# Designing a minibinder for an SMI1/KNR4 family protein

The target is an SMI1/KNR4 family protein from Flavobacteriaceae, or possibly one domain of it. Its site spans strands, loops and part of a helix, mixing aromatic, polar and charged residues.

Target sequence: MFKNIDNSISGVSSKQIIKLKEIIDGKLPSDYIEYLKQYGFVSLKGRDVFGLGNEKFFNALKKTKELQDNFGLKKNFVVLEDVGTESMYLVLNTINGSVYEWTPSGNVKKIYESFKDYVENDF

Starting binder, 84 residues: MKYELLKKYRKYGSDIYLYRVGNYAFKVFVVEEEEGFSFMITASKVDENGEETGIRQFPEYVPKTKSEDEIVEEVVREVLKKVQ

This is the structural model for those sequences.
Amino acid sequence: MFKNIDNSISGVSSKQIIKLKEIIDGKLPSDYIEYLKQYGFVSLKGRDVFGLGNEKFFNALKKTKELQDNFGLKKNFVVLEDVGTESMYLVLNTINGSVYEWTPSGNVKKIYESFKDYVENDF
Amino acid sequence: MKYELLKKYRKYGSDIYLYRVGNYAFKVFVVEEEEGFSFMITASKVDENGEETGIRQFPEYVPKTKSEDEIVEEVVREVLKKVQ
Repeated sequence: MFKNIDNSISGVSSKQIIKLKEIIDGKLPSDYIEYLKQYGFVSLKGRDVFGLGNEKFFNALKKTKELQDNFGLKKNFVVLEDVGTESMYLVLNTINGSVYEWTPSGNVKKIYESFKDYVENDF
Repeated sequence: MKYELLKKYRKYGSDIYLYRVGNYAFKVFVVEEEEGFSFMITASKVDENGEETGIRQFPEYVPKTKSEDEIVEEVVREVLKKVQ
């Protein structure tokens, strides 16, 4: 999936995927599940993509839940990346599988049609 | 050669170290666990234009036998051997 990575850490346990599914509406897209199973998390080109390989390293379940509980993230999104400015995140829409920019003010903007497109264009 | 720590910072419960060794750059993520440290190390080669290429990632788990800073430097040294 990430073409420039020669090796990766062990993927996520099925328990972590189940827990993530329990806090969202919709479904995890198959390309995102492939990512979760192959990588613990990814750091490339100065960017960090949340994953489920370790509860302490950029954990998508913990961060999605944090943003749901404290910053108004709706249940149809999973956190992919902290952009680092203006409290902006890139998020995966679990209803349509597309990637969006999101802010706590509720602004959303689609930037890619799929998780795979996000990876292929940005990494 | 010269092992240069360019920056250390903390984000999302992880300490992050940016190292430069010659033409190699390392981004090291460290989380302290009960009996050791969990690592994710991203190693890349930096070309003449400053761009990172040949990116490789290494997960490691190392027992708490020394300070975090000392273990990070040792892990960078070991990963450097693998990418050269």

Every structure and binding outcome here is computed rather than measured. Each mutant is made from, and compared with, the best design so far, called the template.

1. Q: Does leucine in place of binder Phe58 give the target a stronger partner? A: No, a weaker one is predicted. This phenylalanine has no steady target contact, yet the mutant cannot be placed reliably on the target. The contacts do not explain the loss.

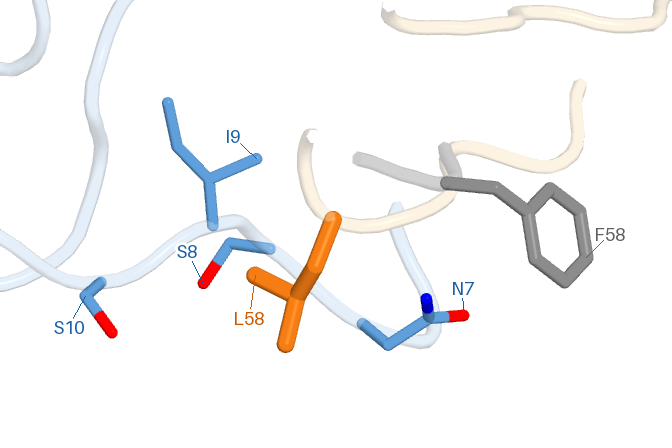
Leucine (orange) in place of binder Phe58 (gray), overlaid on the template's pose, with target Asn7, Ser8, Ile9 and Ser10 (blue). These views use one predicted model apiece and draw its polar contacts as dashes; a bond that most other predictions lack is treated as absent in the text.

2. Q: What is glutamate in place of binder Gln57 likely to do to binding? A: Diminish it, by prediction. The glutamine only grazes target Ile5, Asn7 and Phe41 through Ser43, and the mutant has no dependable binding position. A negative charge may be poorly accommodated there.

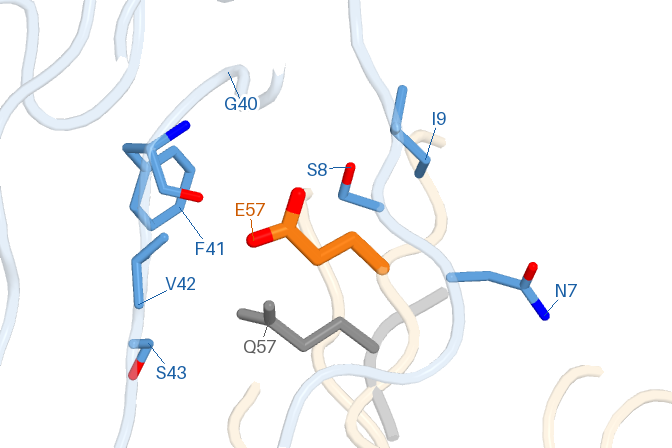
Glutamate in place of binder Gln57, with target Asn7, Phe41, Val42 and Ser43.

3. Q: Is phenylalanine in place of binder Thr42 a favourable change? A: Yes, it is predicted to be highly favourable. Threonine scarcely reaches target Ser43, whereas the ring rests against target Phe41, Val42, Ser43 and Phe58, probably filling a largely hydrophobic gap. Binder Gly54 also gains a backbone hydrogen bond with target Asn4, while binder Ser38 loses its packing against target Phe57. This mutant becomes the template.

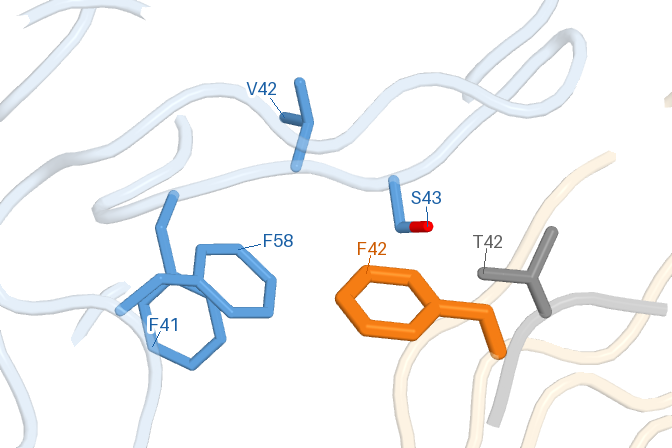
Phenylalanine in place of binder Thr42, with target Phe41, Val42, Ser43 and Phe58.

4. Q: Would one anticipate weaker binding with aspartate in place of binder Met40? A: Yes, weaker binding is predicted. Both side chains lie against target Phe41 and Phe57, but those rings presumably suit nonpolar methionine better than a carboxylate, which is costly to remove from water.

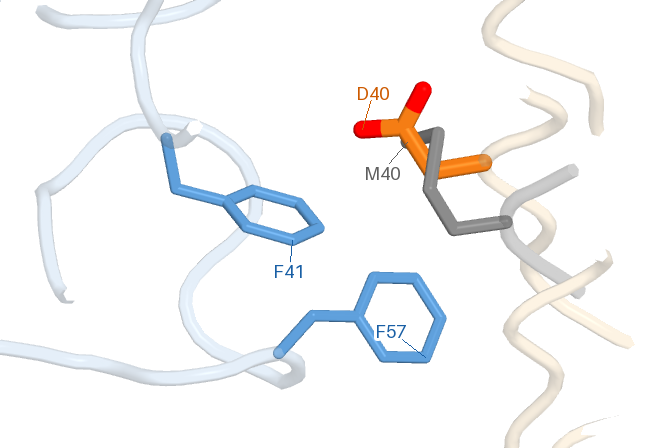
Aspartate in place of binder Met40, with target Phe41 and Phe57.

5. Q: Do valine in place of binder Phe29 and phenylalanine in place of binder Glu52 make a stronger partner? A: No, a far weaker one is predicted, with no reliable placement. Phe29 meets target Ser43, Asp48, Phe57 and Phe58, while Glu52 only brushes target Asn4 and Lys45. Losing the ring is a plausible cause, but neither mutation is tested alone.

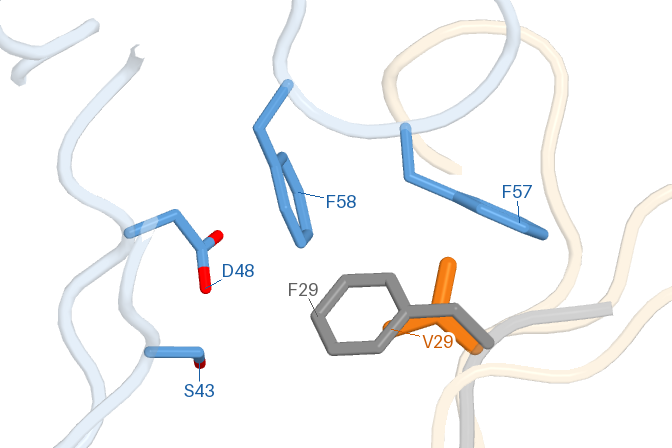
Valine in place of binder Phe29, with target Ser43, Asp48, Phe57 and Phe58.

6. Q: What are leucines in place of binder Phe42 and Gln57 likely to do? A: Greatly diminish predicted binding. In the template, Phe42 covers the patch around target Val42, while Gln57 touches target Ser8 and hydrogen-bonds to the backbone of target Phe41. Leucine offers neither a ring nor a polar group, and the mutant's position is uncertain. Either mutation, or both, could be responsible.

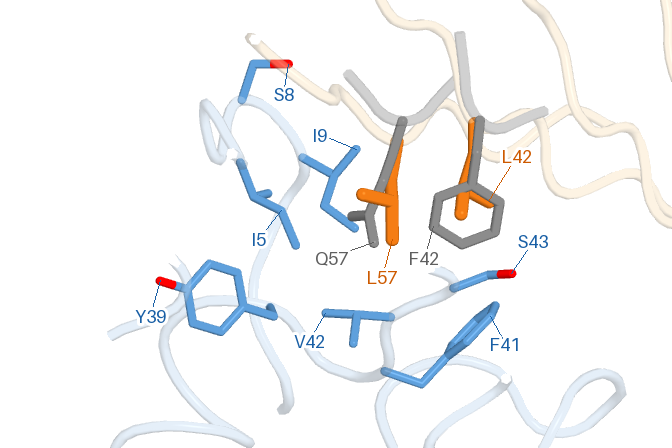
Leucines in place of binder Phe42 and Gln57, with target Ser8, Phe41, Val42 and Ser43.

7. Q: Are leucine in place of binder Met40 and proline in place of binder Glu52 favourable? A: No, the pair is computed to be very unfavourable. Met40 lies against target Phe41 and Phe57, Glu52 is peripheral, and the mutant yields no convincing complex. Branched leucine might fit poorly, or proline might distort its strand; the effects cannot be separated.

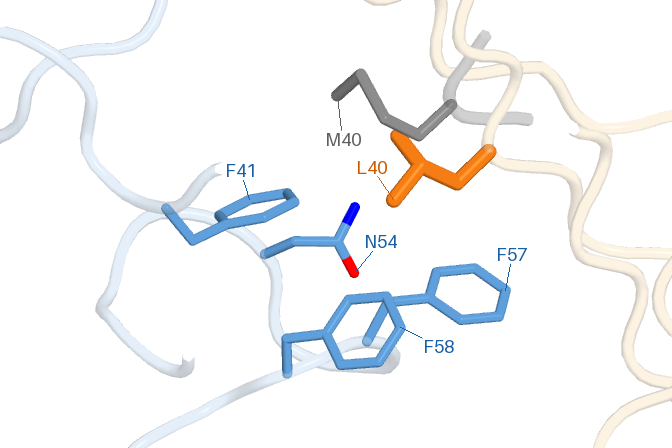
Leucine in place of binder Met40, with target Phe41, Asn54, Phe57 and Phe58.

8. Q: Would one anticipate weaker binding with threonine in place of binder Val30 and aspartate in place of binder Ser38? A: No, better binding is expected. Ser38 only skims target Lys56 and Phe57, whereas Asp38 settles against Lys56 and forms a salt bridge. Binder position 30 grazes target Phe57 either way, and binder Met40 gains contact with target Ile9. The charge pair may explain the gain, though it is not isolated. Both mutations enter the template.

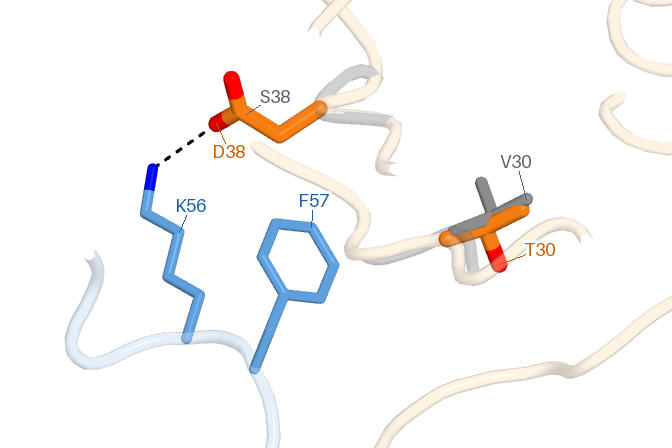
Threonine in place of binder Val30 and aspartate in place of Ser38, with target Lys56 and Phe57.

9. Q: Does glutamate in place of binder Tyr12 give the target a stronger partner? A: Yes, a stronger one is predicted. Tyrosine hydrogen-bonds to target Asp48 and touches target Phe50, Phe58 and Asp82. Glutamate keeps the latter contacts and adds a salt bridge to target Lys63 and a hydrogen bond to target Tyr89, while binder Lys11 now pairs with Asp48. These gains apparently outweigh the like charge of nearby Asp82 and some packing lost elsewhere. This mutant becomes the template.

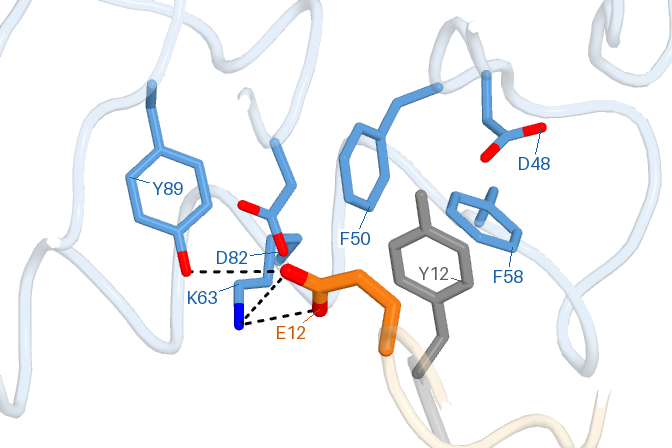
Glutamate in place of binder Tyr12, with target Asp48, Phe50, Phe58, Lys63, Asp82 and Tyr89.

10. Q: What is proline in place of binder Gln57 likely to do? A: Sharply diminish modelled binding. Both residues touch target Ile9, but binder Ile55 loses its backbone hydrogen bond with target Asp6, and binder Lys27 its salt bridge with target Asp48. Proline's rigid ring may disturb the neighbouring backbone pairing.

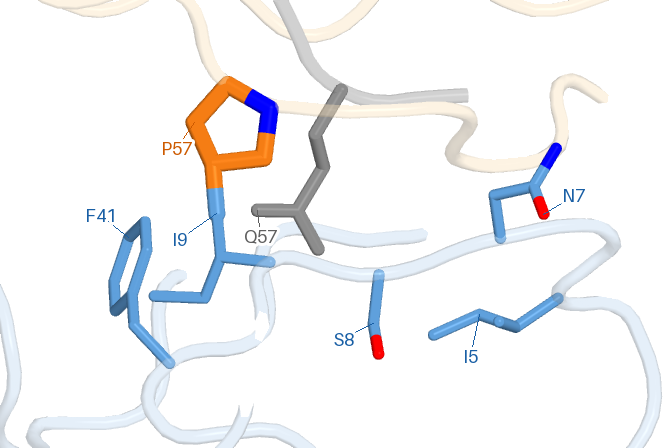
Proline in place of binder Gln57, with target Ile5, Asn7, Ser8, Ile9 and Phe41.

11. Q: Is glutamine in place of binder Glu33 favourable? A: It is predicted to be neutral. A salt bridge with target Lys56 fades to a glancing contact, but binder Asp38 gains packing against that lysine, perhaps compensating. The template keeps Glu33.

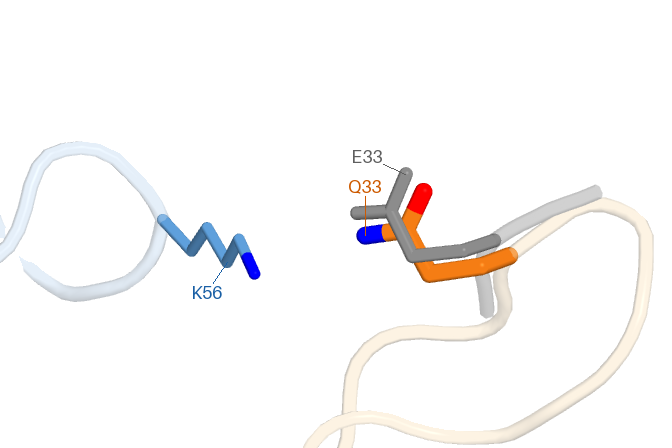
Glutamine in place of binder Glu33, with target Lys56.

12. Q: Would one anticipate weaker binding with tyrosine in place of binder Met40? A: Yes, far weaker binding is expected. Tyrosine keeps contact with target Phe57 but trades target Phe41 for Ile9, and binder Lys11 loses its bonds to target Asp48 and Asp82. The bulky ring seems to shift the wider interface.

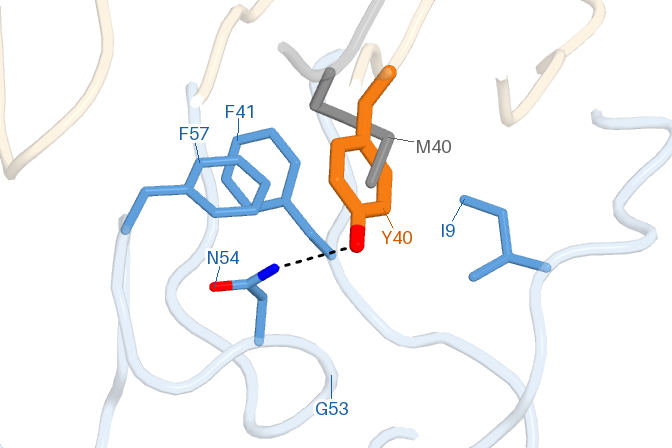
Tyrosine in place of binder Met40, with target Ile9, Phe41 and Phe57.

13. Q: Does glutamate in place of binder Lys11 make a stronger partner? A: No, a much weaker one is predicted. Lysine forms a salt bridge with target Asp48 and a hydrogen bond to the backbone of target Asp82. Glutamate loses both and brings negative charge near these aspartates, probably turning attraction into repulsion.

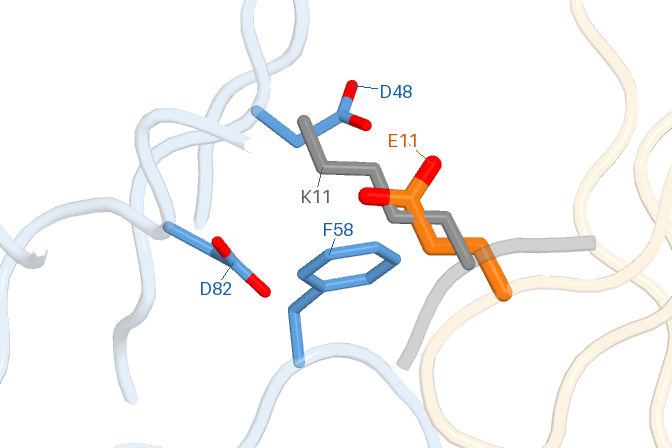
Glutamate in place of binder Lys11, with target Asp48, Phe58 and Asp82.

14. Q: What is lysine in place of binder Arg56 likely to do? A: Essentially nothing to predicted binding. Arginine rests against target Asn7; lysine does too and also reaches target Asp6. Either long, positive side chain seems to serve, and the template keeps Arg56.

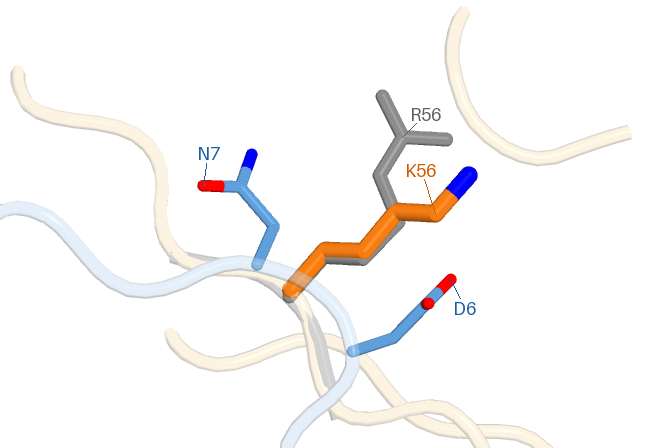
Lysine in place of binder Arg56, with target Asp6 and Asn7.

15. Q: Is arginine in place of binder Phe42 favourable? A: No, it is computed to be strongly unfavourable. Arginine hydrogen-bonds to the backbone of target Ser43 but gives up target Phe41 and Val42, and binder Ile55 loses its backbone bond with target Asn7. The polar contact appears a poor substitute for the ring's packing.

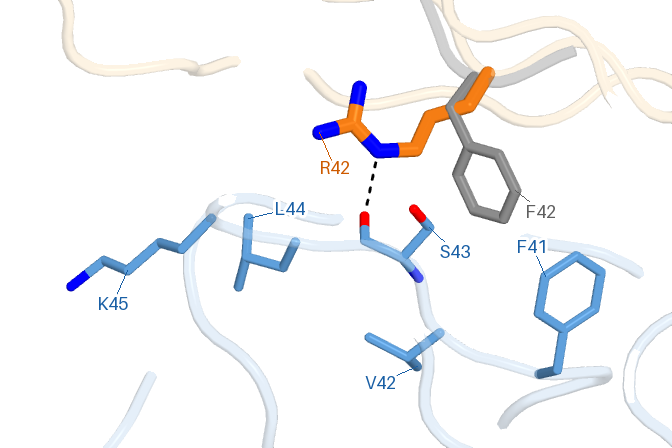
Arginine in place of binder Phe42, with target Phe41, Val42 and Ser43.

16. Q: Would one anticipate weaker binding with leucine in place of binder Glu33? A: No, comparable binding is expected. This position's salt bridge with target Lys56 disappears, but leucine and binder Asp38 both lean against the lysine, which may offset the loss. The template is unchanged.

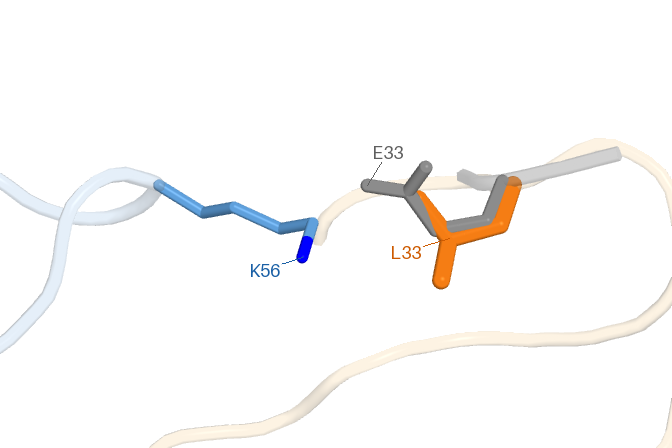
Leucine in place of binder Glu33, with target Lys56.

17. Q: Does asparagine in place of binder Glu33 give the target a stronger partner? A: No, an equivalent one is predicted. Asparagine makes no lasting target contact, while binder Asp38 again gains packing against target Lys56. The Glu33 salt bridge therefore looks dispensable, though the template retains it.

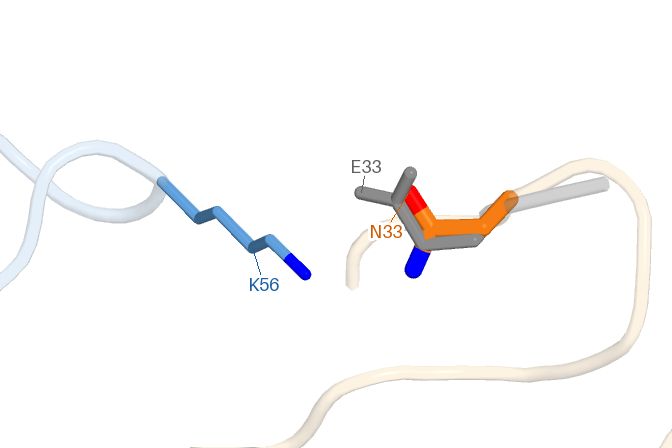
Asparagine in place of binder Glu33, with target Lys56.

The best design is mutant 9, predicted to bind far better than the start, with a confidently modelled interface. It carries glutamate in place of Tyr12, threonine in place of Val30, aspartate in place of Ser38 and phenylalanine in place of Thr42.

Final sequence: MKYELLKKYRKEGSDIYLYRVGNYAFKVFTVEEEEGFDFMIFASKVDENGEETGIRQFPEYVPKTKSEDEIVEEVVREVLKKVQ

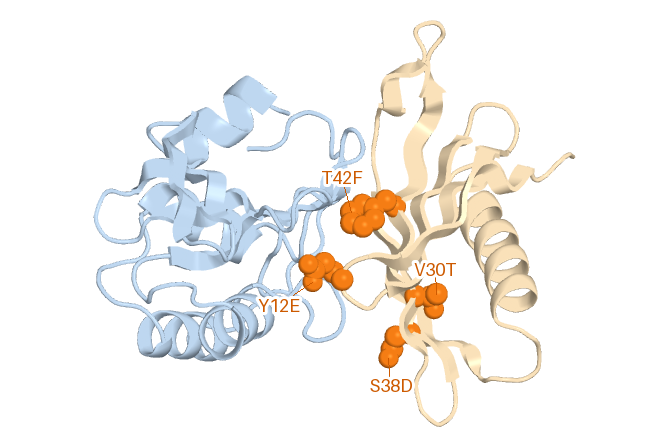
The final complex, with the target pale blue, the binder pale orange and side chains that differ from the start as orange spheres.

The predictions favour a nonpolar centre: binder Phe42 against target Phe41, Val42 and Ser43, with binder Phe29 and flexible Met40 against target Phe41 and Phe57. Around it they favour complementary charges, with binder Lys11 and Lys27 facing target Asp48, and binder Glu12 facing target Lys63. Binder Asp38, introduced only alongside Thr30, likewise faces target Lys56. Binder Gly54 and Ile55 add backbone pairing with the target's Asn4 to Asn7 stretch.

Binder position 33 tolerates varied side chains, and position 56 accepts lysine. In the binder, the predictions argue against glutamate at 11, aspartate or tyrosine at 40, arginine at 42, glutamate or proline at 57, and leucine at 58.